Side-chain swaps in a minibinder against a DUF403 protein

The target is a DUF403 domain-containing protein from the Parcubacteria group.

Target sequence: MTHNKAAFYFANLGADVLRCALAAESKNAKEYHSSLDRAYSTLRHIEKENRHAAYEEGILLLRGLEYARASRTLPAFREELNAIIEPFAARLSFV

Starting binder sequence: MDLDYEKFDFTDEQKEKALSFARFFREARKKAGEEVSEEERERFLRTLLALTYAMYFAVARNS

Folding the sequences together gives this model.
Amino acid sequence: MTHNKAAFYFANLGADVLRCALAAESKNAKEYHSSLDRAYSTLRHIEKENRHAAYEEGILLLRGLEYARASRTLPAFREELNAIIEPFAARLSFV
Amino acid sequence: MDLDYEKFDFTDEQKEKALSFARFFREARKKAGEEVSEEERERFLRTLLALTYAMYFAVARNS
């Protein structure tokens, strides 16, 4: 995997985790599962490229989501994650 | 991440956002009764910095 592809996949992973948090907060089970499926698909792409460090980092991000859901701190998790993503969101294509 | 993000010149604001999230993660786990090692905290901090780096390059690719 090229340097740019790994960064692209990891940014997509972050966005999908954020969508999971939003969906869980709004009790939108369909969007939650769809976003989670995309997140796991992205992780499989990273794993197949032998980018072990990136894969482990992605797993930790998903574990953070699970802990926030289980401890009922999803709004705080979403705010913290959004603080990282928000500065770039207006510049990213959503098409 | 396997990318050279460790050499990336993060701003103080970017570092503070990653540190804030890492503190949140540690506190959430402590409230659940889990002990969080410094190694686990450091690993998650790296994950958040890697995310920041990835977002930066995703924007650059779109320009």

All structures and binding changes described here are computational predictions, not experimental measurements.

The first candidate, F25Y, ranks far higher than the start and becomes the incumbent. In the binder's first helix, Phe25 lies against target Gly64 and Tyr67, while tyrosine keeps only the Gly64 contact. Its added hydroxyl shows no hydrogen bond to the target, so the contacts leave the gain unexplained.

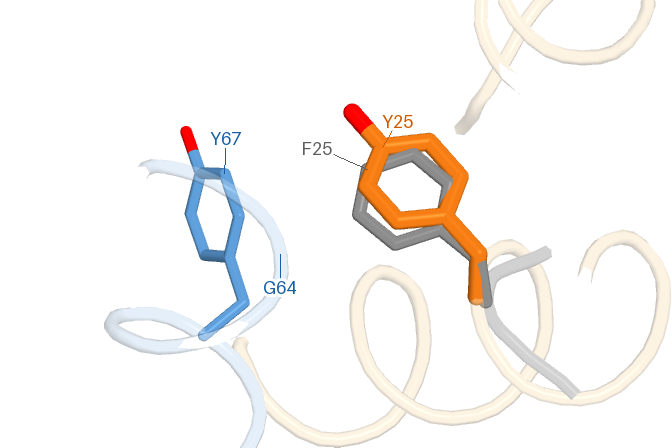
F25Y beside target Gly64 and Tyr67, with the old side chain gray, the new one orange and target residues blue. Only one of the repeated predictions is pictured each time, with dashes for its possible hydrogen bonds; the text counts only contacts that most of the models share.

With L48A+V59A, computed binding goes up, and both second-helix swaps are carried forward. Ala48 only grazes target Ile84, where leucine rested, and Ala59 keeps target Phe88 and Arg91 but loses Leu92. Binder Phe21 gains target Leu61 and Ile84, while binder Arg43 leaves target Leu60. Trimming position 48 may make room for Phe21, though neither swap can be credited alone.

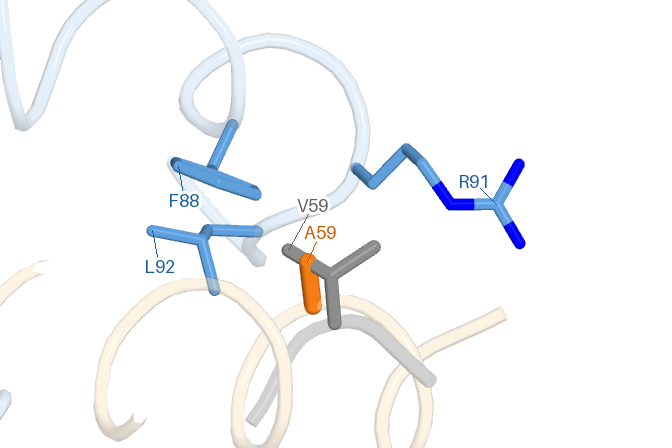
V59A with target Phe88, Arg91 and Leu92.

M55A is expected to hurt, so the incumbent stays. From the second helix, binder Met55 reaches target Ala11, Ile85 and Phe88, whereas alanine reaches only Phe88. A methyl group probably leaves this hydrophobic patch underfilled.

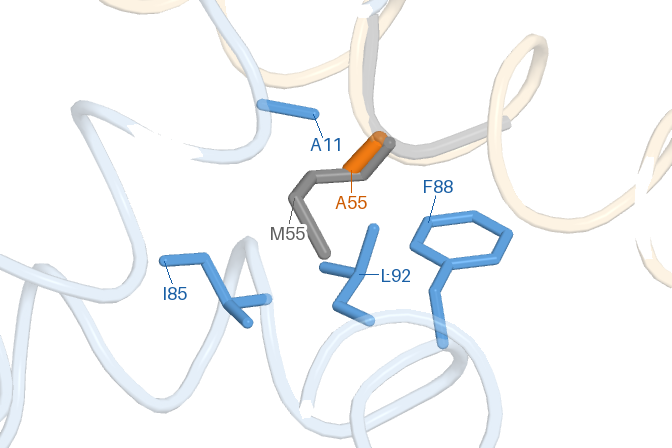
M55A with target Ala11, Ile85, Phe88 and Leu92.

F21V sends computed binding sharply down and is dropped. Phe21, in the binder's first helix, nestles among target Leu61, Phe77, Glu80, Leu81 and Ile84. Valine retains only Glu80, including a hydrogen bond from the binder backbone. The short, branched side chain apparently cannot fill the largely nonpolar pocket that the ring occupies.

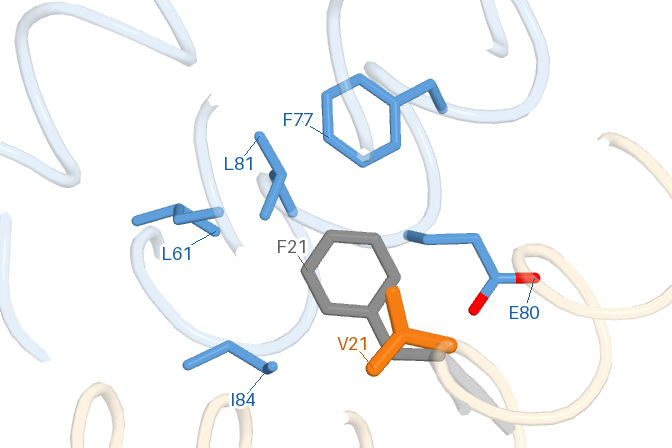
F21V with target Leu61, Phe77, Glu80, Leu81 and Ile84.

M55F ranks about level with the incumbent, and methionine remains. The ring keeps methionine's partners and adds target Gly14, Ala15, Leu92 and Phe94, while binder Leu51 trades target Ile84 for Leu61. Taken with the alanine result, this suggests that the site needs hydrophobic bulk, and that methionine already supplies enough.

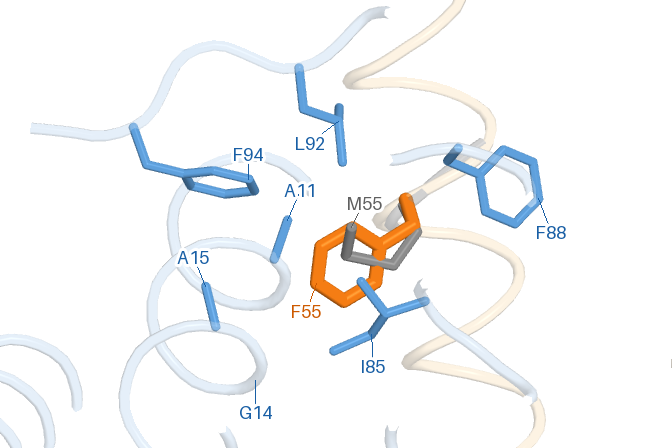
M55F with target Ala11, Gly14, Ala15, Ile85, Phe88, Leu92 and Phe94.

Y25T is predicted to be harmful and is set aside. Where tyrosine rests on target Gly64, threonine only brushes Gly64, Tyr67 and Phe77. Nearby, binder Phe21 loses target Leu81, and binder Phe24 loses target Ala68. Glycine leaves a shallow hollow on a helix, which a flat ring may cover better than threonine can.

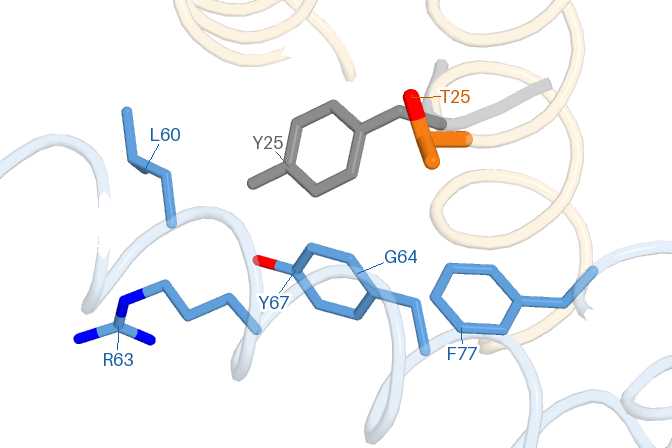
Y25T with target Leu60, Arg63, Gly64, Tyr67 and Phe77.

F24H leaves computed binding essentially unchanged and is not adopted. At this first-helix position, histidine preserves phenylalanine's contacts with target Ala76, Phe77 and Glu80, loses Ala68, and hydrogen-bonds to the side chain and backbone of Thr73. The polar bonds may simply offset the lost nonpolar contact.

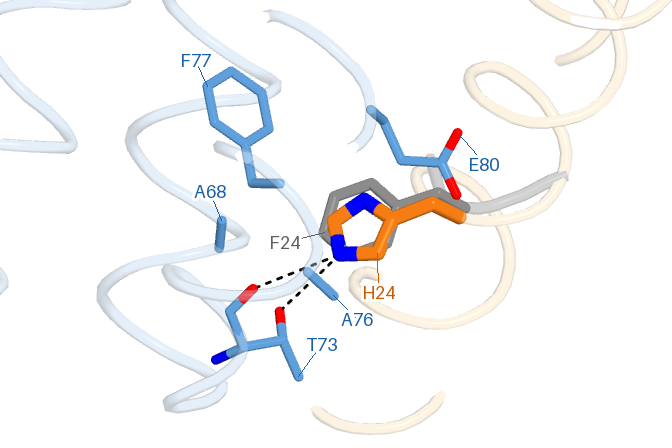
F24H with target Ala68, Thr73, Ala76, Phe77 and Glu80.

F21A+Y25F ranks far lower than the incumbent. The binder cannot be placed reliably, so its new contacts are unknown. Alanine removes the ring that sat among target Leu61, Phe77, Leu81 and Ile84, and Phe25 reverses the favorable swap over target Gly64. Either could contribute, and neither is kept.

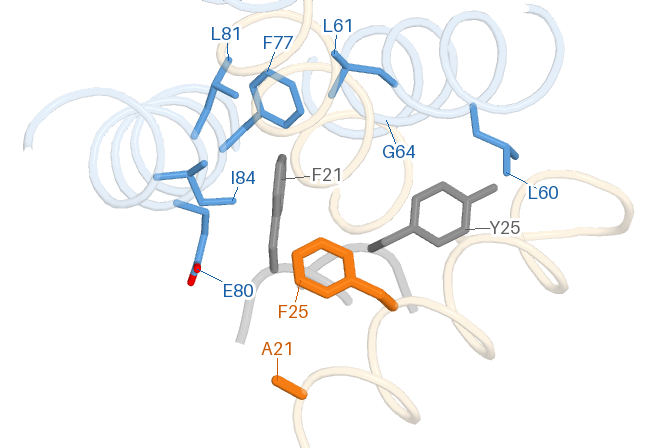
F21A+Y25F laid onto the earlier design's pose, with target residues including Leu61, Gly64, Phe77, Leu81 and Ile84.

A28T+S63T is predicted to be harmless but no help, leaving the incumbent in place. In the first helix, Thr28 adds target Ala68 to alanine's contact with Tyr67. At the binder's tail, Thr63 leans on target Arg91, to which serine made a hydrogen bond. The swaps could each be neutral or could cancel.

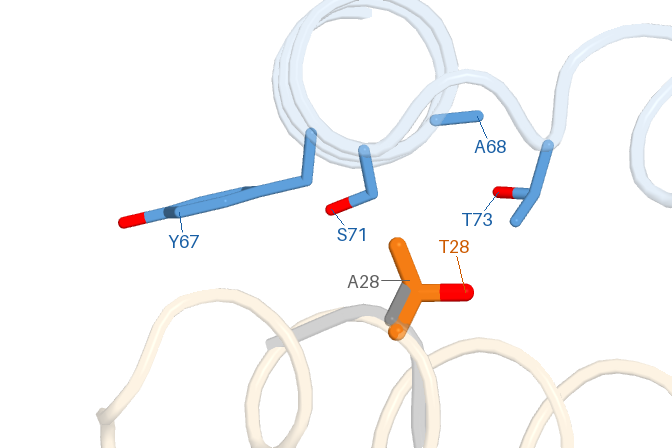
A28T with target Tyr67, Ala68, Ser71 and Thr73.

R29G is expected to help, and this candidate becomes the incumbent. First-helix Arg29 lies against target Tyr67 and hydrogen-bonds to it, while glycine hardly reaches it. Binder Tyr25 now gains target Arg63 and Tyr67, and binder Phe44 gains target Leu61, although binder Lys31 loses target Ser71 and Thr73 and binder Glu34 loses its hydrogen bond to Tyr67. Removing the long side chain may let Tyr25 settle in. It may also ease repulsion, since Arg29 sits near the positive target Arg63 in the starting design.

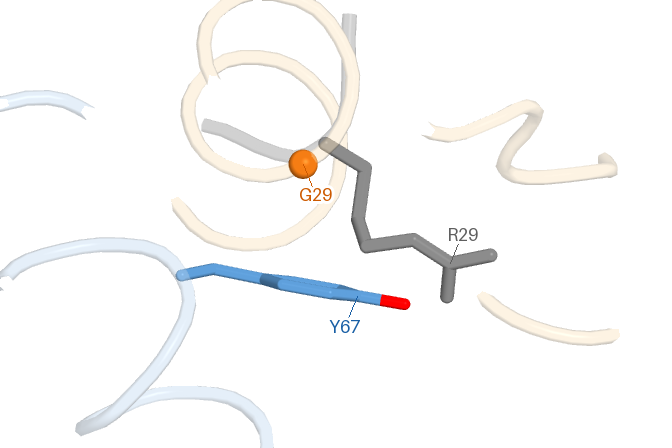
R29G beside target Tyr67.

With R61L, computed binding holds about steady, and arginine is retained. Late in the second helix, binder Arg61 touches target Phe8, whereas leucine finds no lasting partner. That contact seems to contribute little.

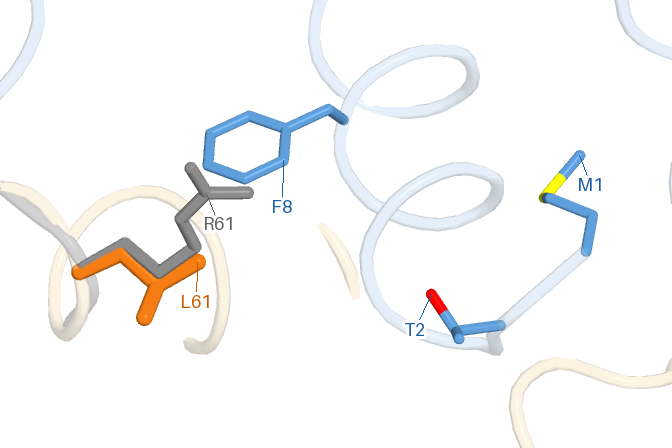
R61L with target Met1, Thr2 and Phe8.

F44S is predicted to be very harmful and is discarded. Phe44, in the binder's second helix, covers target Leu60 and Leu61, and with serine there is no dependable model of the complex. A small polar side chain is probably a poor partner for these leucines.

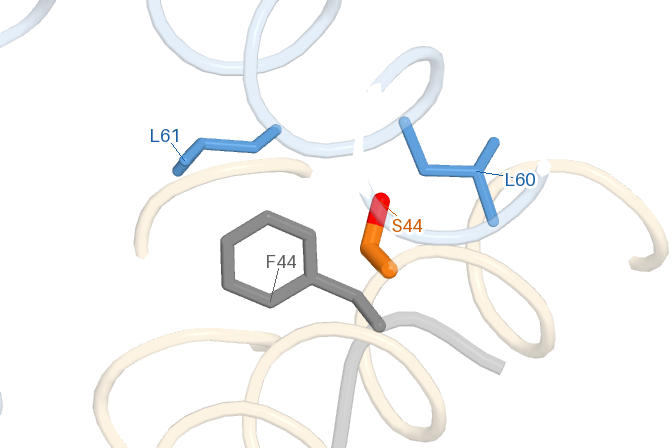
F44S with target Leu60 and Leu61.

E34D ranks about the same as the incumbent and is not carried forward. In the loop between the binder's helices, the shorter aspartate keeps glutamate's contact with target Tyr67 and adds a hydrogen bond to it. Meanwhile the salt bridge from binder Arg43 to target Glu56 disappears, possibly cancelling any benefit.

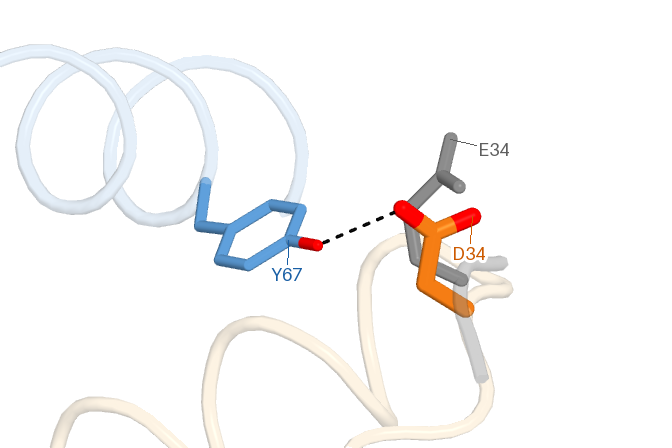
E34D beside target Tyr67.

For A32E+N62D, computed binding goes down steeply, so the incumbent stands. First-helix Ala32 rests on target Tyr67, and second-helix Asn62 hydrogen-bonds to the backbone of target Arg91. Neither acidic replacement holds a steady contact, and binder Phe21, Tyr25 and Phe44 also lose interactions. Aspartate cannot donate a hydrogen bond as asparagine does, and glutamate may fit poorly against the target's ring, but the two effects cannot be separated.

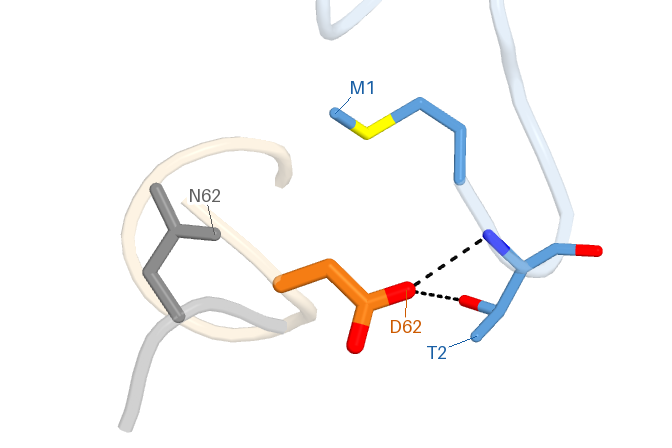
N62D with target Met1 and Thr2, the old binder laid onto the new pose.

F21N+S63M is expected to hurt badly and is rejected. No trustworthy bound arrangement emerges. Binder Ser63 has no stable target partner in the incumbent, so the likelier cause is the polar amide replacing the ring among target Leu61, Phe77, Leu81 and Ile84, though the pair does not isolate it.

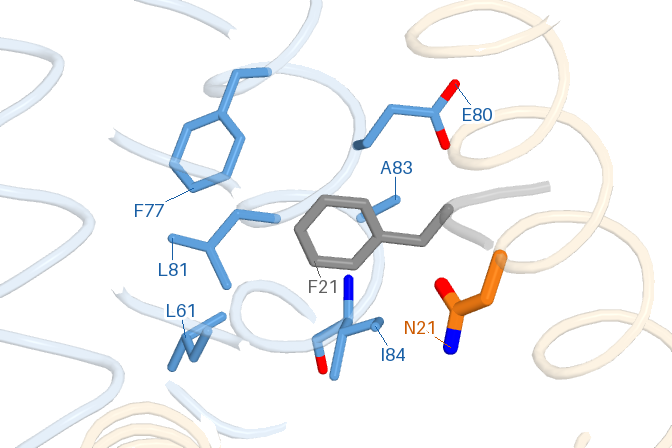
F21N laid onto the earlier design's pose, with target Leu61, Phe77, Glu80, Leu81, Ala83 and Ile84.

F21Y ranks far lower, and phenylalanine stays. The modelled complex is too uncertain to give contacts. Tyrosine preserves the ring, so the target pocket around Leu61, Phe77 and Leu81 may lack either room or a hydrogen-bond partner for the hydroxyl.

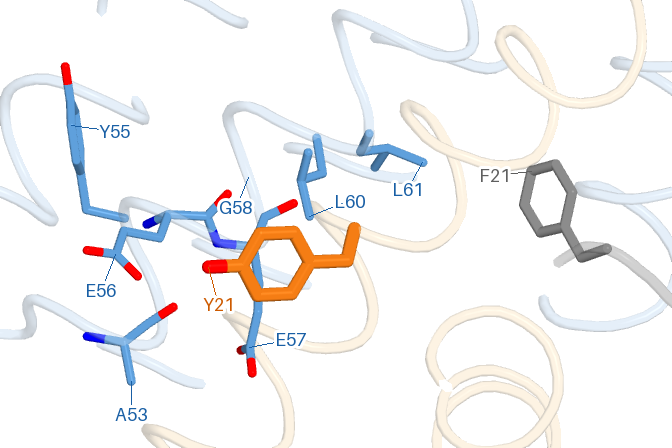
F21Y laid onto the earlier design's pose, with target residues including Glu56, Glu57, Leu60 and Leu61.

The best design overall carries F25Y+R29G+L48A+V59A. It ranks far higher than the start, and its interface is predicted with confidence.

Final binder sequence: MDLDYEKFDFTDEQKEKALSFARFYREAGKKAGEEVSEEERERFLRTALALTYAMYFAAARNS

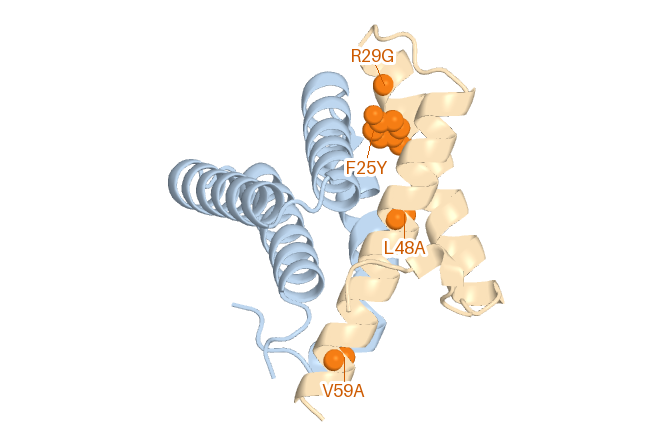
The whole final complex, with the target pale blue, the binder pale orange and side chains that differ from the start as orange spheres.

The predictions favor a binder that sets large hydrophobic side chains against the target's helices. Binder position 21 needs phenylalanine in the pocket of target Leu61, Phe77, Leu81 and Ile84, as every candidate with a smaller or more polar residue there ranks far lower. Position 44 favors phenylalanine over target Leu60 and Leu61, and position 55 takes methionine or phenylalanine against target Ala11, Ile85 and Phe88. Over target Gly64, position 25 prefers tyrosine to phenylalanine or threonine, while position 24 accepts phenylalanine or histidine.

Around these anchors, the predictions favor small binder residues: glycine at 29 and, tested only together, alanines at 48 and 59. They argue against shrinking the anchors or introducing acids at 32 and 62 together. Extra contacts or hydrogen bonds do not by themselves raise computed binding, so keeping the hydrophobic anchors well seated appears to matter more.